Nanobody replacements at the surface of EccD

The binder covers a surface of Eggerthella EccD, a type VII secretion integral membrane protein, where strands and loops lie beside a helix. The surface mixes hydrophobic side chains with acidic and basic ones. Every structure and binding outcome described here is computed rather than measured.

Target sequence, possibly a single domain: MRDEILVNVLLPATREAYDLWVPSALTVREASLLIARALASRAPARPDVVRGNALMSEDTGSLIDPSRVIGDIGLPHRARLVLV

Starting nanobody: QGQLVESGGGLVQPGGSLRLSCADAGDFFRFLTMAWYRQAPGKERELVARITFSGSTDYADFVKGRFTISRDNAKSTLYLQMNSLKPEDTAMYYCARIVFRVGNYGYWGQGTRVTVSA

Co-folded model of the target and the binder:
Amino acid sequence: MRDEILVNVLLPATREAYDLWVPSALTVREASLLIARALASRAPARPDVVRGNALMSEDTGSLIDPSRVIGDIGLPHRARLVLV
Amino acid sequence: QGQLVESGGGLVQPGGSLRLSCADAGDFFRFLTMAWYRQAPGKERELVARITFSGSTDYADFVKGRFTISRDNAKSTLYLQMNSLKPEDTAMYYCARIVFRVGNYGYWGQGTRVTVSA
């Protein structure tokens, strides 16, 4: 099992997307928190726009169950996600 | 917000050894790839070593077996054992969380200074 998975996360408020390594052992809930903190650090002029606490798959248009473990979902390399 | 605090630097003679430590107050240390970078005066920061949560390591070519990166997940602490130090190793040393495909998680700390001179 890979230690981490590369994902592409869209921040809807700014329409910016970022490639992030997400540890595969995290739940989606934990990953959403990590991602929100990382994106806030990258956009210091607009930290208030990083408000998401959930992840949606762009490909399926569906929220990902926050209790699932990232490594168990079967996300493709560089999966396109949205922080909502 | 968890801060990274580097320590263990100092003045040593060529051929000497130092052990650097990095305390991470953040919530995610045990899951993250962590790294050491260094910056000499007038040069860009450069990767020295990185270690995944499972312990897989990768080193810059200039290390040539002289340095060992390690971690203690129970203490949320990253280490760099530096042996056979050379004057070229003189730099500020920084730890980092690797989250973005390019760059680190956010902030650089104060670093810890290593000076290797006779």
């Amino acid at each position: 099992m890979r230690d981490e998975i590369l994902v592409n996360v869209l921040l809807p408020a700014t329409r910016e997307a970022y490639d992030l390594w997400v540890p595969s052992a995290l739940t989606v809930r934990e990953a959403s928190l990590l991602i929100a903190r990382a994106l806030a650090s990258r956009a210091p002029a607009r930290p208030d726009v990083v408000r998401g606490n959930a992840l949606m798959s762009e490909d399926t248009g569906s929220l990902i169950d926050p209790s699932r473990v990232i490594g168990d979902i079967g996300l493709p390399h560089r999966a396109r996600l949205v922080l909502v | 917000q968890g801060q990274l605090v580097e320590s263990g630097g100092g003045l040593v003679q060529p051929g000497g050894s130092l052990r650097l430590s990095c305390a991470d107050a953040g919530d995610f240390f045990r899951f993250l790839t962590m790294a050491w970078y260094r910056q000499a005066p007038g040069k860009e920061r450069e990767l020295v070593a990185r270690i995944t949560f499972s312990g897989s390591t990768d080193y810059a070519d200039f290390v040539k077996g002289r340095f060992t990166i390690s971690r203690d997940n129970a203490k949320s602490t990253l280490y760099l054992q530096m042996n056979s130090l050379k004057p070229e190793d003189t730099a500020m040393y920084y730890c980092a969380r690797i989250v973005f495909r390019v760059g680190n998680y956010g902030y650089w700390g104060q670093g810890t200074r290593v000076t290797v001179s006779a």

Numbering runs sequentially along each chain and follows no antibody scheme. Each step makes replacements in the reference, the best binder so far, and they are carried forward only if the variant is superior.

1. What does R101Y do in CDR3, where Arg101 lies against the target's Leu6, binds Asp19 through a backbone hydrogen bond and a salt bridge, and sits near the like-charged Arg78? Prediction: It is expected to reduce affinity. The variant cannot be placed reliably, but a bulky tyrosine ring may fit this site poorly.

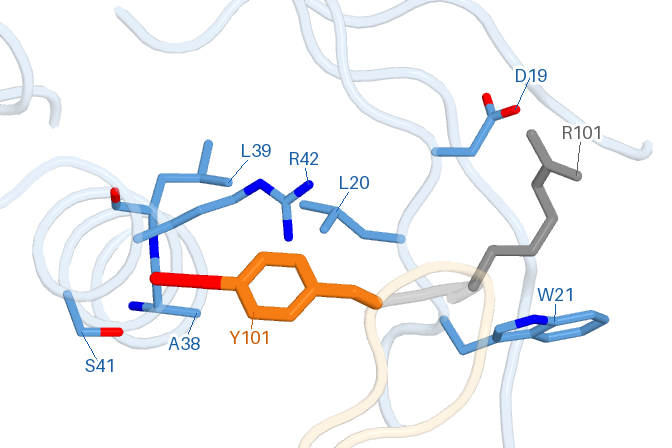
R101Y is shown near target Asp19, Trp21 and Arg42, with the old side chain gray, the new one orange and target residues blue. Only one of the repeated predictions is pictured each time, with dashes for its possible hydrogen bonds; the text counts only contacts that most of the models share.

2. Val102 in CDR3 only grazes the target's Arg42, so how does V102D fare? Prediction: It is superior by the score and becomes the reference. Asp102 forms a salt bridge with Arg42, and this charge pairing probably outweighs a hydrogen bond lost between binder Thr52 and target Asp3.

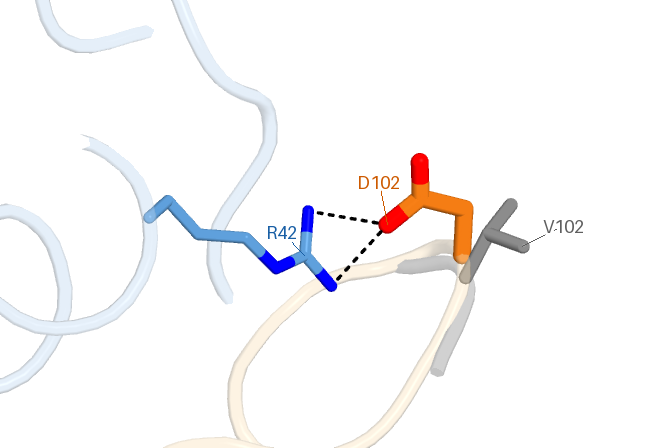
V102D is shown beside target Arg42.

3. What follows from V99D with F100I in CDR3? Val99 touches target Leu20 and pairs backbones with Trp21, while Phe100 nestles among target Tyr18, Leu20, Ala38, Leu39 and Arg42. Prediction: The pair is expected to reduce affinity greatly, and its placement is uncertain. Burying a charge, removing the ring, or both could be responsible.

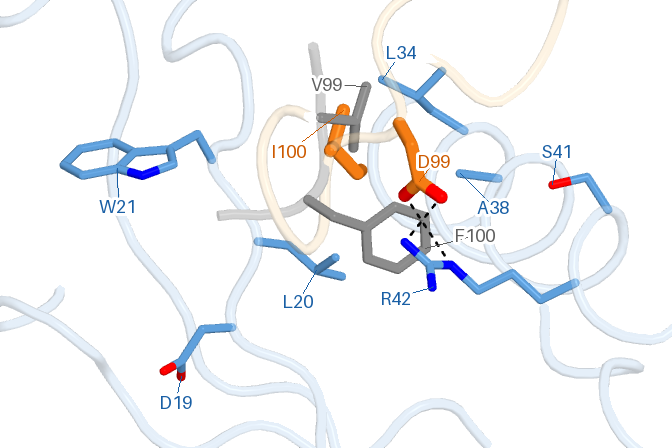
V99D and F100I appear with target Leu20, Trp21 and Ala38.

4. What if F28T accompanies F100I? Phe28 in CDR1 rests on target Leu26, Glu30, Leu33 and Leu34, and Phe100 occupies the pocket between strand and helix. Prediction: This variant is far inferior by the score. No dependable complex emerges, perhaps because two hydrophobic patches lose their aromatic partners at once.

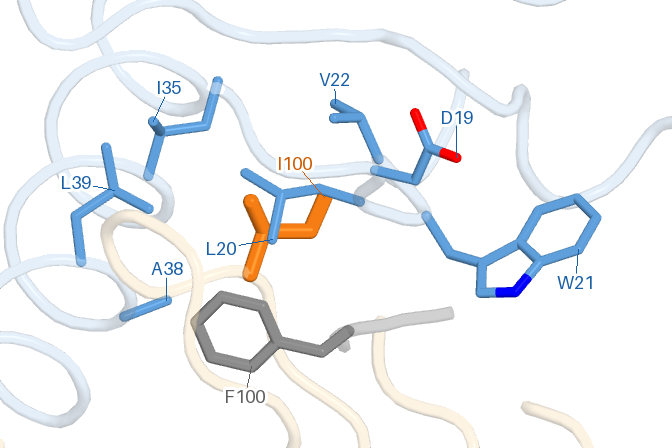
F100I, overlaid on the reference pose, appears with target Leu20, Ala38 and Leu39.

5. How does F100I fare with R101S, given Phe100 in its pocket and Arg101 against target Leu6 and Asp19? Prediction: Reduced affinity is expected. Ile100 reaches only Leu20 and Arg42 of the pocket. Ser101 keeps the backbone bond to Asp19 and touches target Trp21 but forms no salt bridge, while binder Phe28 gains contact with target Arg37. The emptier pocket plausibly contributes.

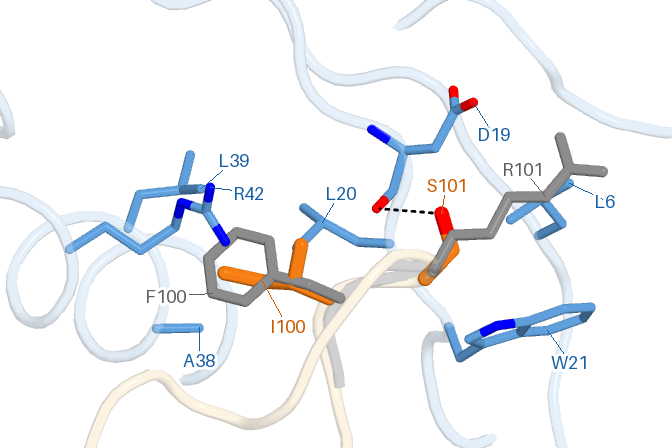
F100I and R101S appear with target Asp19, Leu20, Trp21 and Arg42.

6. What does F100S alone do where Phe100 spans target Leu20 and Leu39? Prediction: It is expected to reduce affinity sharply. The binding geometry is unresolved, but a small polar serine would probably leave the hydrophobic pocket unfilled.

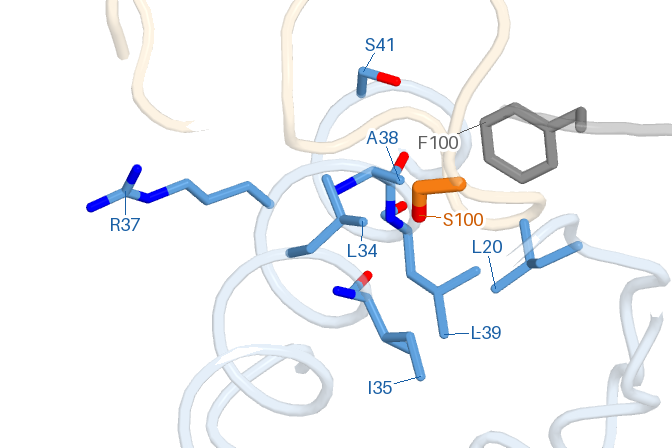
F100S, overlaid on the reference pose, appears with target Leu20, Ala38 and Leu39.

7. Thr52 in CDR2 brushes target Asp3, and Asp102 pairs with target Arg42. What comes of T52H with D102W? Prediction: The result is far inferior by the score, with no trustworthy placement. Tryptophan cannot form the salt bridge, though the histidine may share the blame.

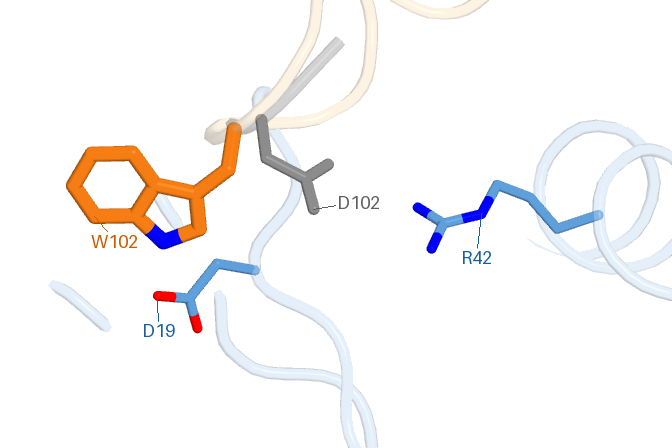
D102W is shown near target Asp19 and Arg42.

8. How do R101Q and G106R act together, when Arg101 pairs with target Asp19 and the backbone of Gly106 in CDR3 hydrogen-bonds to target Ser41? Prediction: They are expected to reduce affinity greatly. The new contacts are uncertain. An arginine at 106 might crowd the helix or repel target Arg42, but its effect is not isolated.

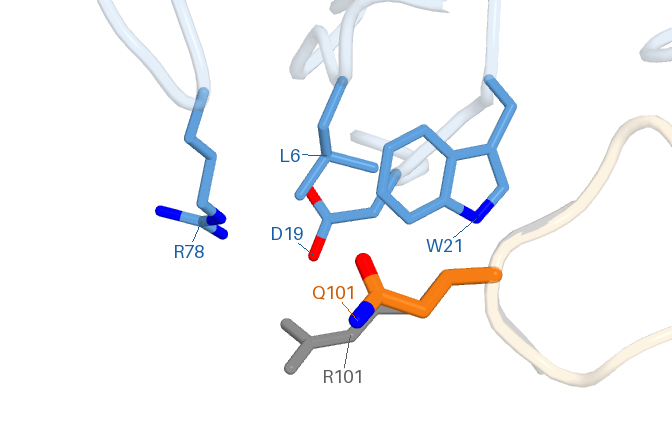
R101Q appears among target Leu6, Asp19, Trp21 and Arg78.

9. What happens with F100W, which enlarges the ring lying among target Tyr18, Leu20 and Leu39? Prediction: By the score it is far inferior. No reliable arrangement is found, and the likely inference is that the pocket cannot accommodate tryptophan's double ring.

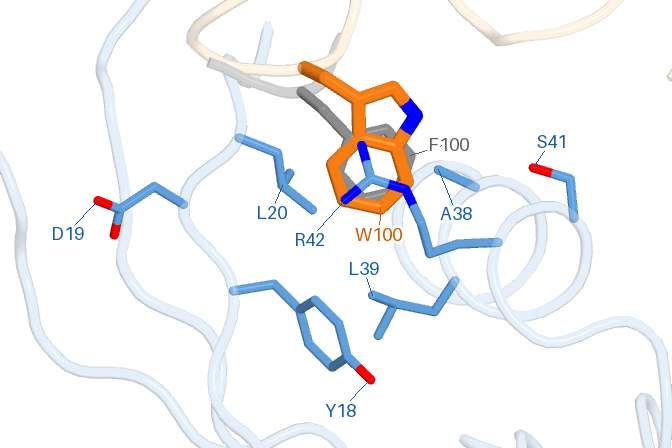
F100W is shown with target Tyr18, Leu20, Leu39 and Arg42.

10. What does F100I do by itself in the pocket that Phe100 fills? Prediction: It is expected to reduce affinity, and the complex is poorly defined. Isoleucine is hydrophobic too, so the site seems to prefer the size and flat shape of phenylalanine.

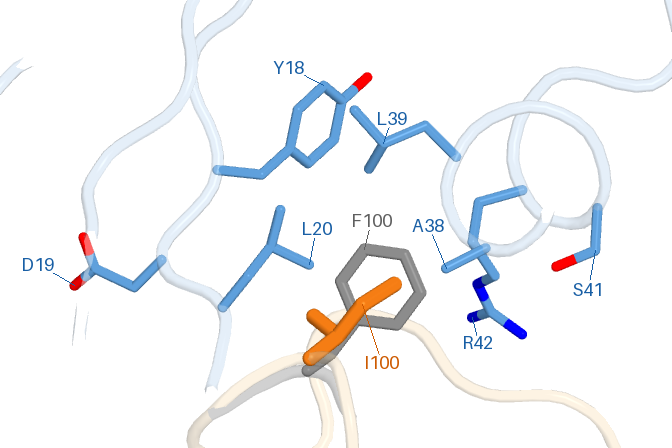
F100I is shown with target Tyr18, Leu20, Ala38 and Leu39.

11. Binder Thr52 and Ile98 make only glancing contact with target Asp3 and Glu4, respectively. How does T52H with I98Y compare? Prediction: It is inferior by the score and cannot be positioned with confidence. Such light original contacts do not explain the decline.

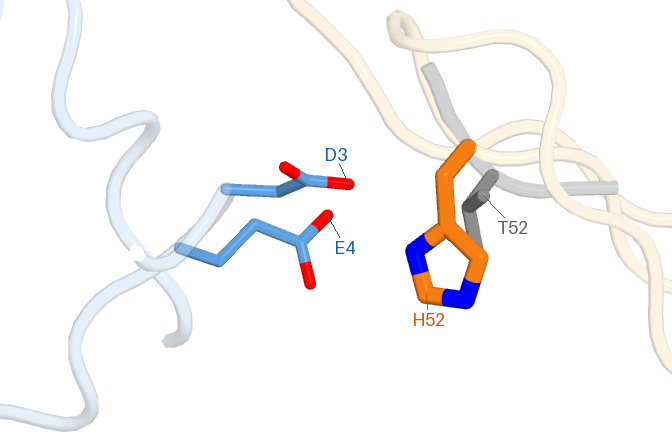
T52H appears beside target Asp3 and Glu4.

12. What is the effect of F28Y, which adds a hydroxyl to the ring resting on target Leu26, Glu30, Leu33 and Leu34? Prediction: A large reduction in affinity is expected. The structure is doubtful, but the hydroxyl may be hard to fit or costly to bury among leucines.

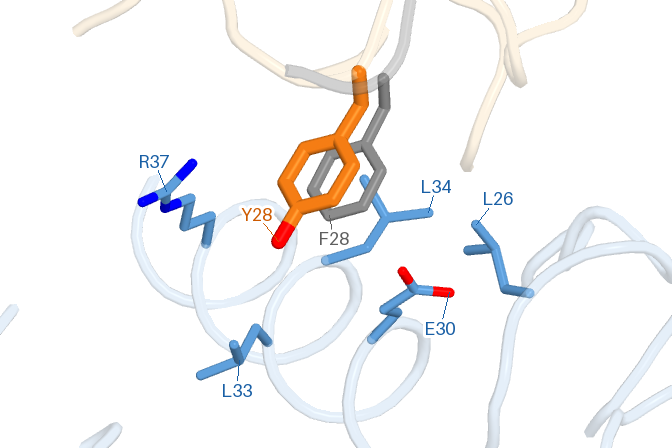
F28Y is shown with target Leu26, Glu30, Leu33 and Leu34.

13. What do I98E and V99S do, where Ile98 skims target Glu4 and Val99 meets target Leu20 and the Trp21 backbone? Prediction: The pair is far inferior by the score, with no settled binding mode. Glutamate may repel Glu4, and serine may give up hydrophobic contact.

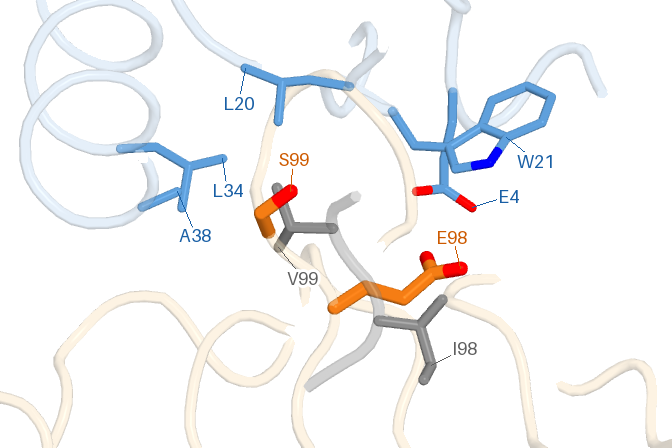
I98E and V99S, overlaid on the reference pose, appear with target Glu4, Leu20 and Trp21.

14. In CDR2, Phe53 leans on target Asp3 and Ser54 hydrogen-bonds to it. What results from F53S with S54N? Prediction: The pair is expected to enhance affinity greatly and joins Asp102 in the reference. Ser53 scarcely reaches Asp3, Asn54 maintains the hydrogen bond, and binder Tyr107 gains contact with target Pro44. Taking a hydrophobic ring away from a carboxylate may help, though neither replacement is tested alone.

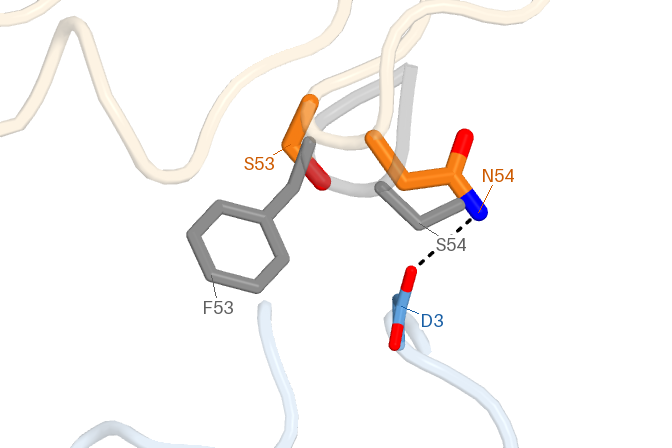
F53S and S54N are shown beside target Asp3.

15. What about N54S with R101H? Asn54 bonds to target Asp3, while Arg101 touches target Leu6 and forms a salt bridge with Asp19, close to Arg78. Prediction: Superior by the score, this variant becomes the reference. Ser54 bonds to Asp3 through both side chain and backbone. His101 keeps the Leu6 contact and Asp19 backbone bond and adds packing against target Trp21, while binder Tyr107 leaves target Pro44. The extra contacts and less repulsion from Arg78 may together outweigh the lost salt bridge.

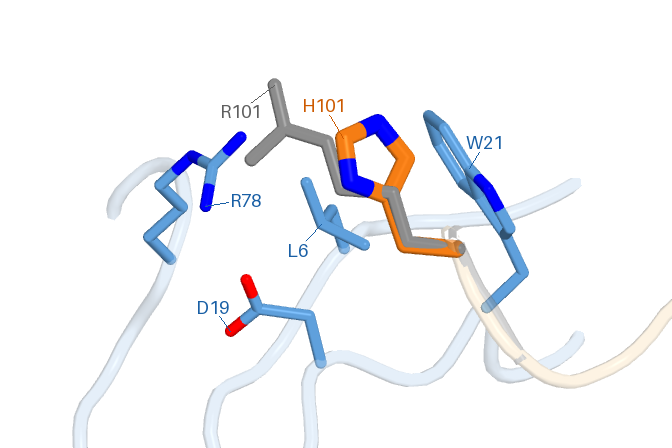
R101H appears among target Leu6, Asp19, Trp21 and Arg78.

16. How does D27Q with F100I fare, when Asp27 in CDR1 has a salt bridge to target Arg37 and Phe100 fills its pocket? Prediction: It is expected to reduce affinity. Gln27 makes a hydrogen bond to Arg37 instead, and Ile100 misses target Tyr18 and Leu39. New contacts from binder Val99 to target Ala38 and binder Tyr107 to target Ser41 apparently do not compensate.

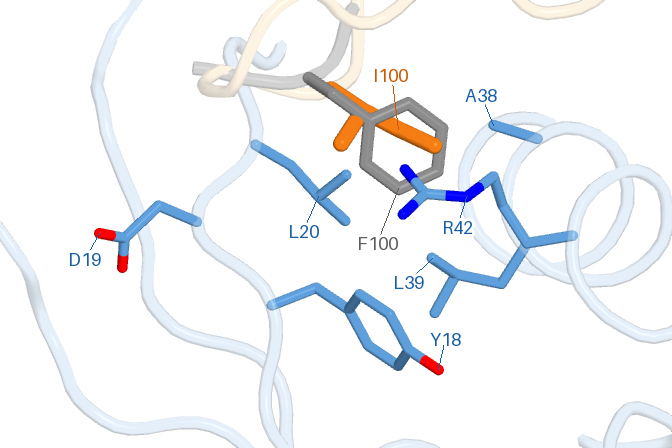
F100I appears with target Tyr18, Leu20, Ala38 and Arg42.

17. Phe31 in CDR1 covers target Pro23, Ala25 and Leu26, while Gly106 lightly meets target Ser41 and Arg42. What do F31V and G106T bring? Prediction: The variant is far inferior by the score. Val31 loses Ala25, and Thr106 just brushes Ser41. Thinner coverage of the target loop or lost glycine flexibility could be responsible.

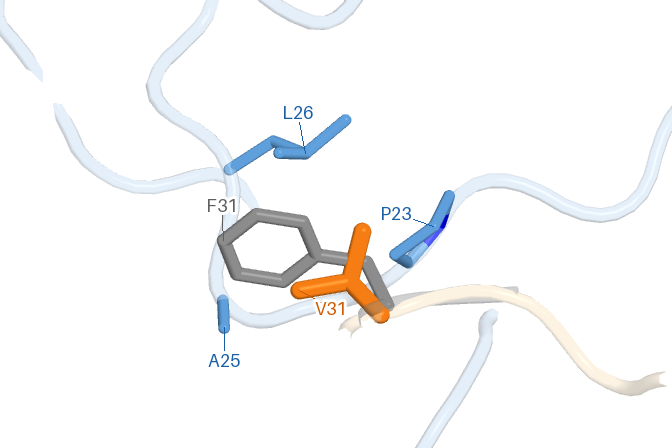
F31V is shown with target Pro23, Ala25 and Leu26.

18. What does D102T do where Asp102 pairs with target Arg42? Prediction: Reduced affinity is expected. Thr102 makes no lasting contact with the target, which supports the idea that the negative charge is what helps here.

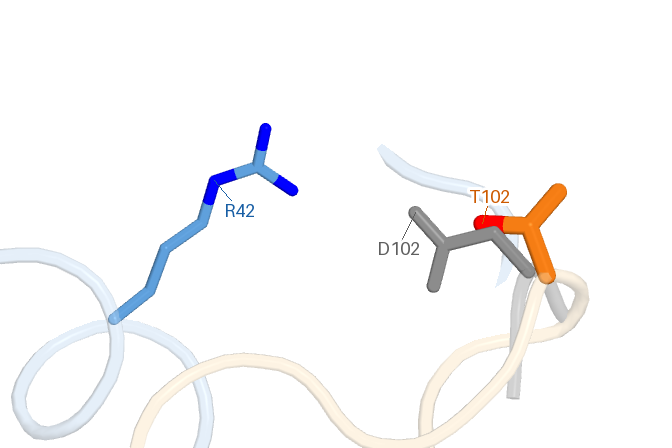
D102T is shown near target Arg42.

19. Ser53 grazes target Asp3, as Gly106 does target Ser41 and Arg42. How does S53R with G106A compare? Prediction: By the score it is far inferior. Arg53 lies against Asp3 without a salt bridge, Ala106 holds no consistent contact, and binder His101 loses target Trp21. Bulk at 53 or a stiffer CDR3 might be the cause.

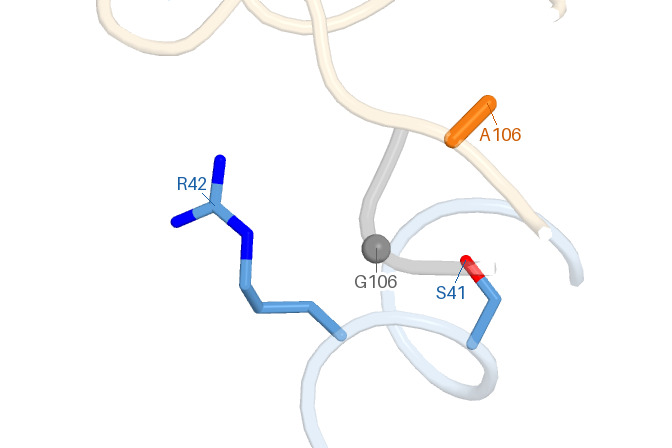
G106A appears near target Ser41 and Arg42.

The best design overall comes from step 15. It differs from the start by F53S, R101H and V102D, is far superior to it by the score, and has a confidently predicted interface.

Final nanobody: QGQLVESGGGLVQPGGSLRLSCADAGDFFRFLTMAWYRQAPGKERELVARITSSGSTDYADFVKGRFTISRDNAKSTLYLQMNSLKPEDTAMYYCARIVFHDGNYGYWGQGTRVTVSA

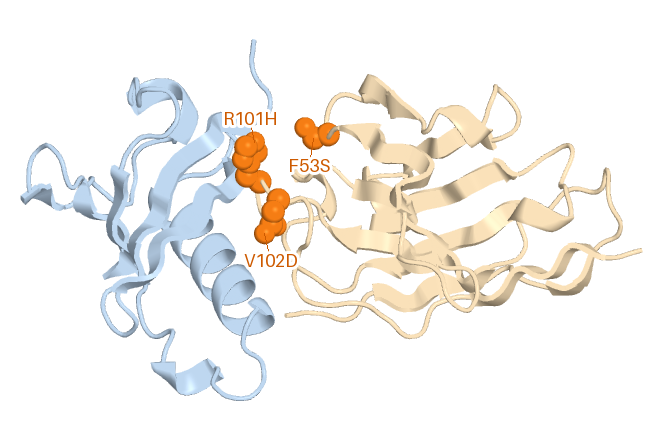
The whole final complex shows the target in pale blue and the binder in pale orange, with side chains that differ from the start as orange spheres.

The predictions favor a binder with a closely fitted hydrophobic center. Its Phe100 fills the pocket between the target's strand and helix, while Phe28, Phe31 and Leu32 cover the patch around target Pro23, Leu26 and Leu34. Binder Val99 and His101 pair their backbones with target Trp21 and Asp19.

Around that center, they favor complementary charges and compact polar groups. Binder Asp27 and Asp102 meet target Arg37 and Arg42, and binder Thr33, Thr52 and Ser54 hydrogen-bond to the acidic edge at target Asp3 and Glu4. Serine at binder position 53 and histidine at 101 belong to the favored combination, although each arrives with a second replacement.

In the binder, the predictions disfavor serine, isoleucine or tryptophan at 100, tyrosine at 28 or 101, and loss of the negative charge at 102. On the weaker evidence of paired replacements, they also favor keeping 98 and 99 hydrophobic, 31 aromatic, 52 and 53 small, and 106 as glycine.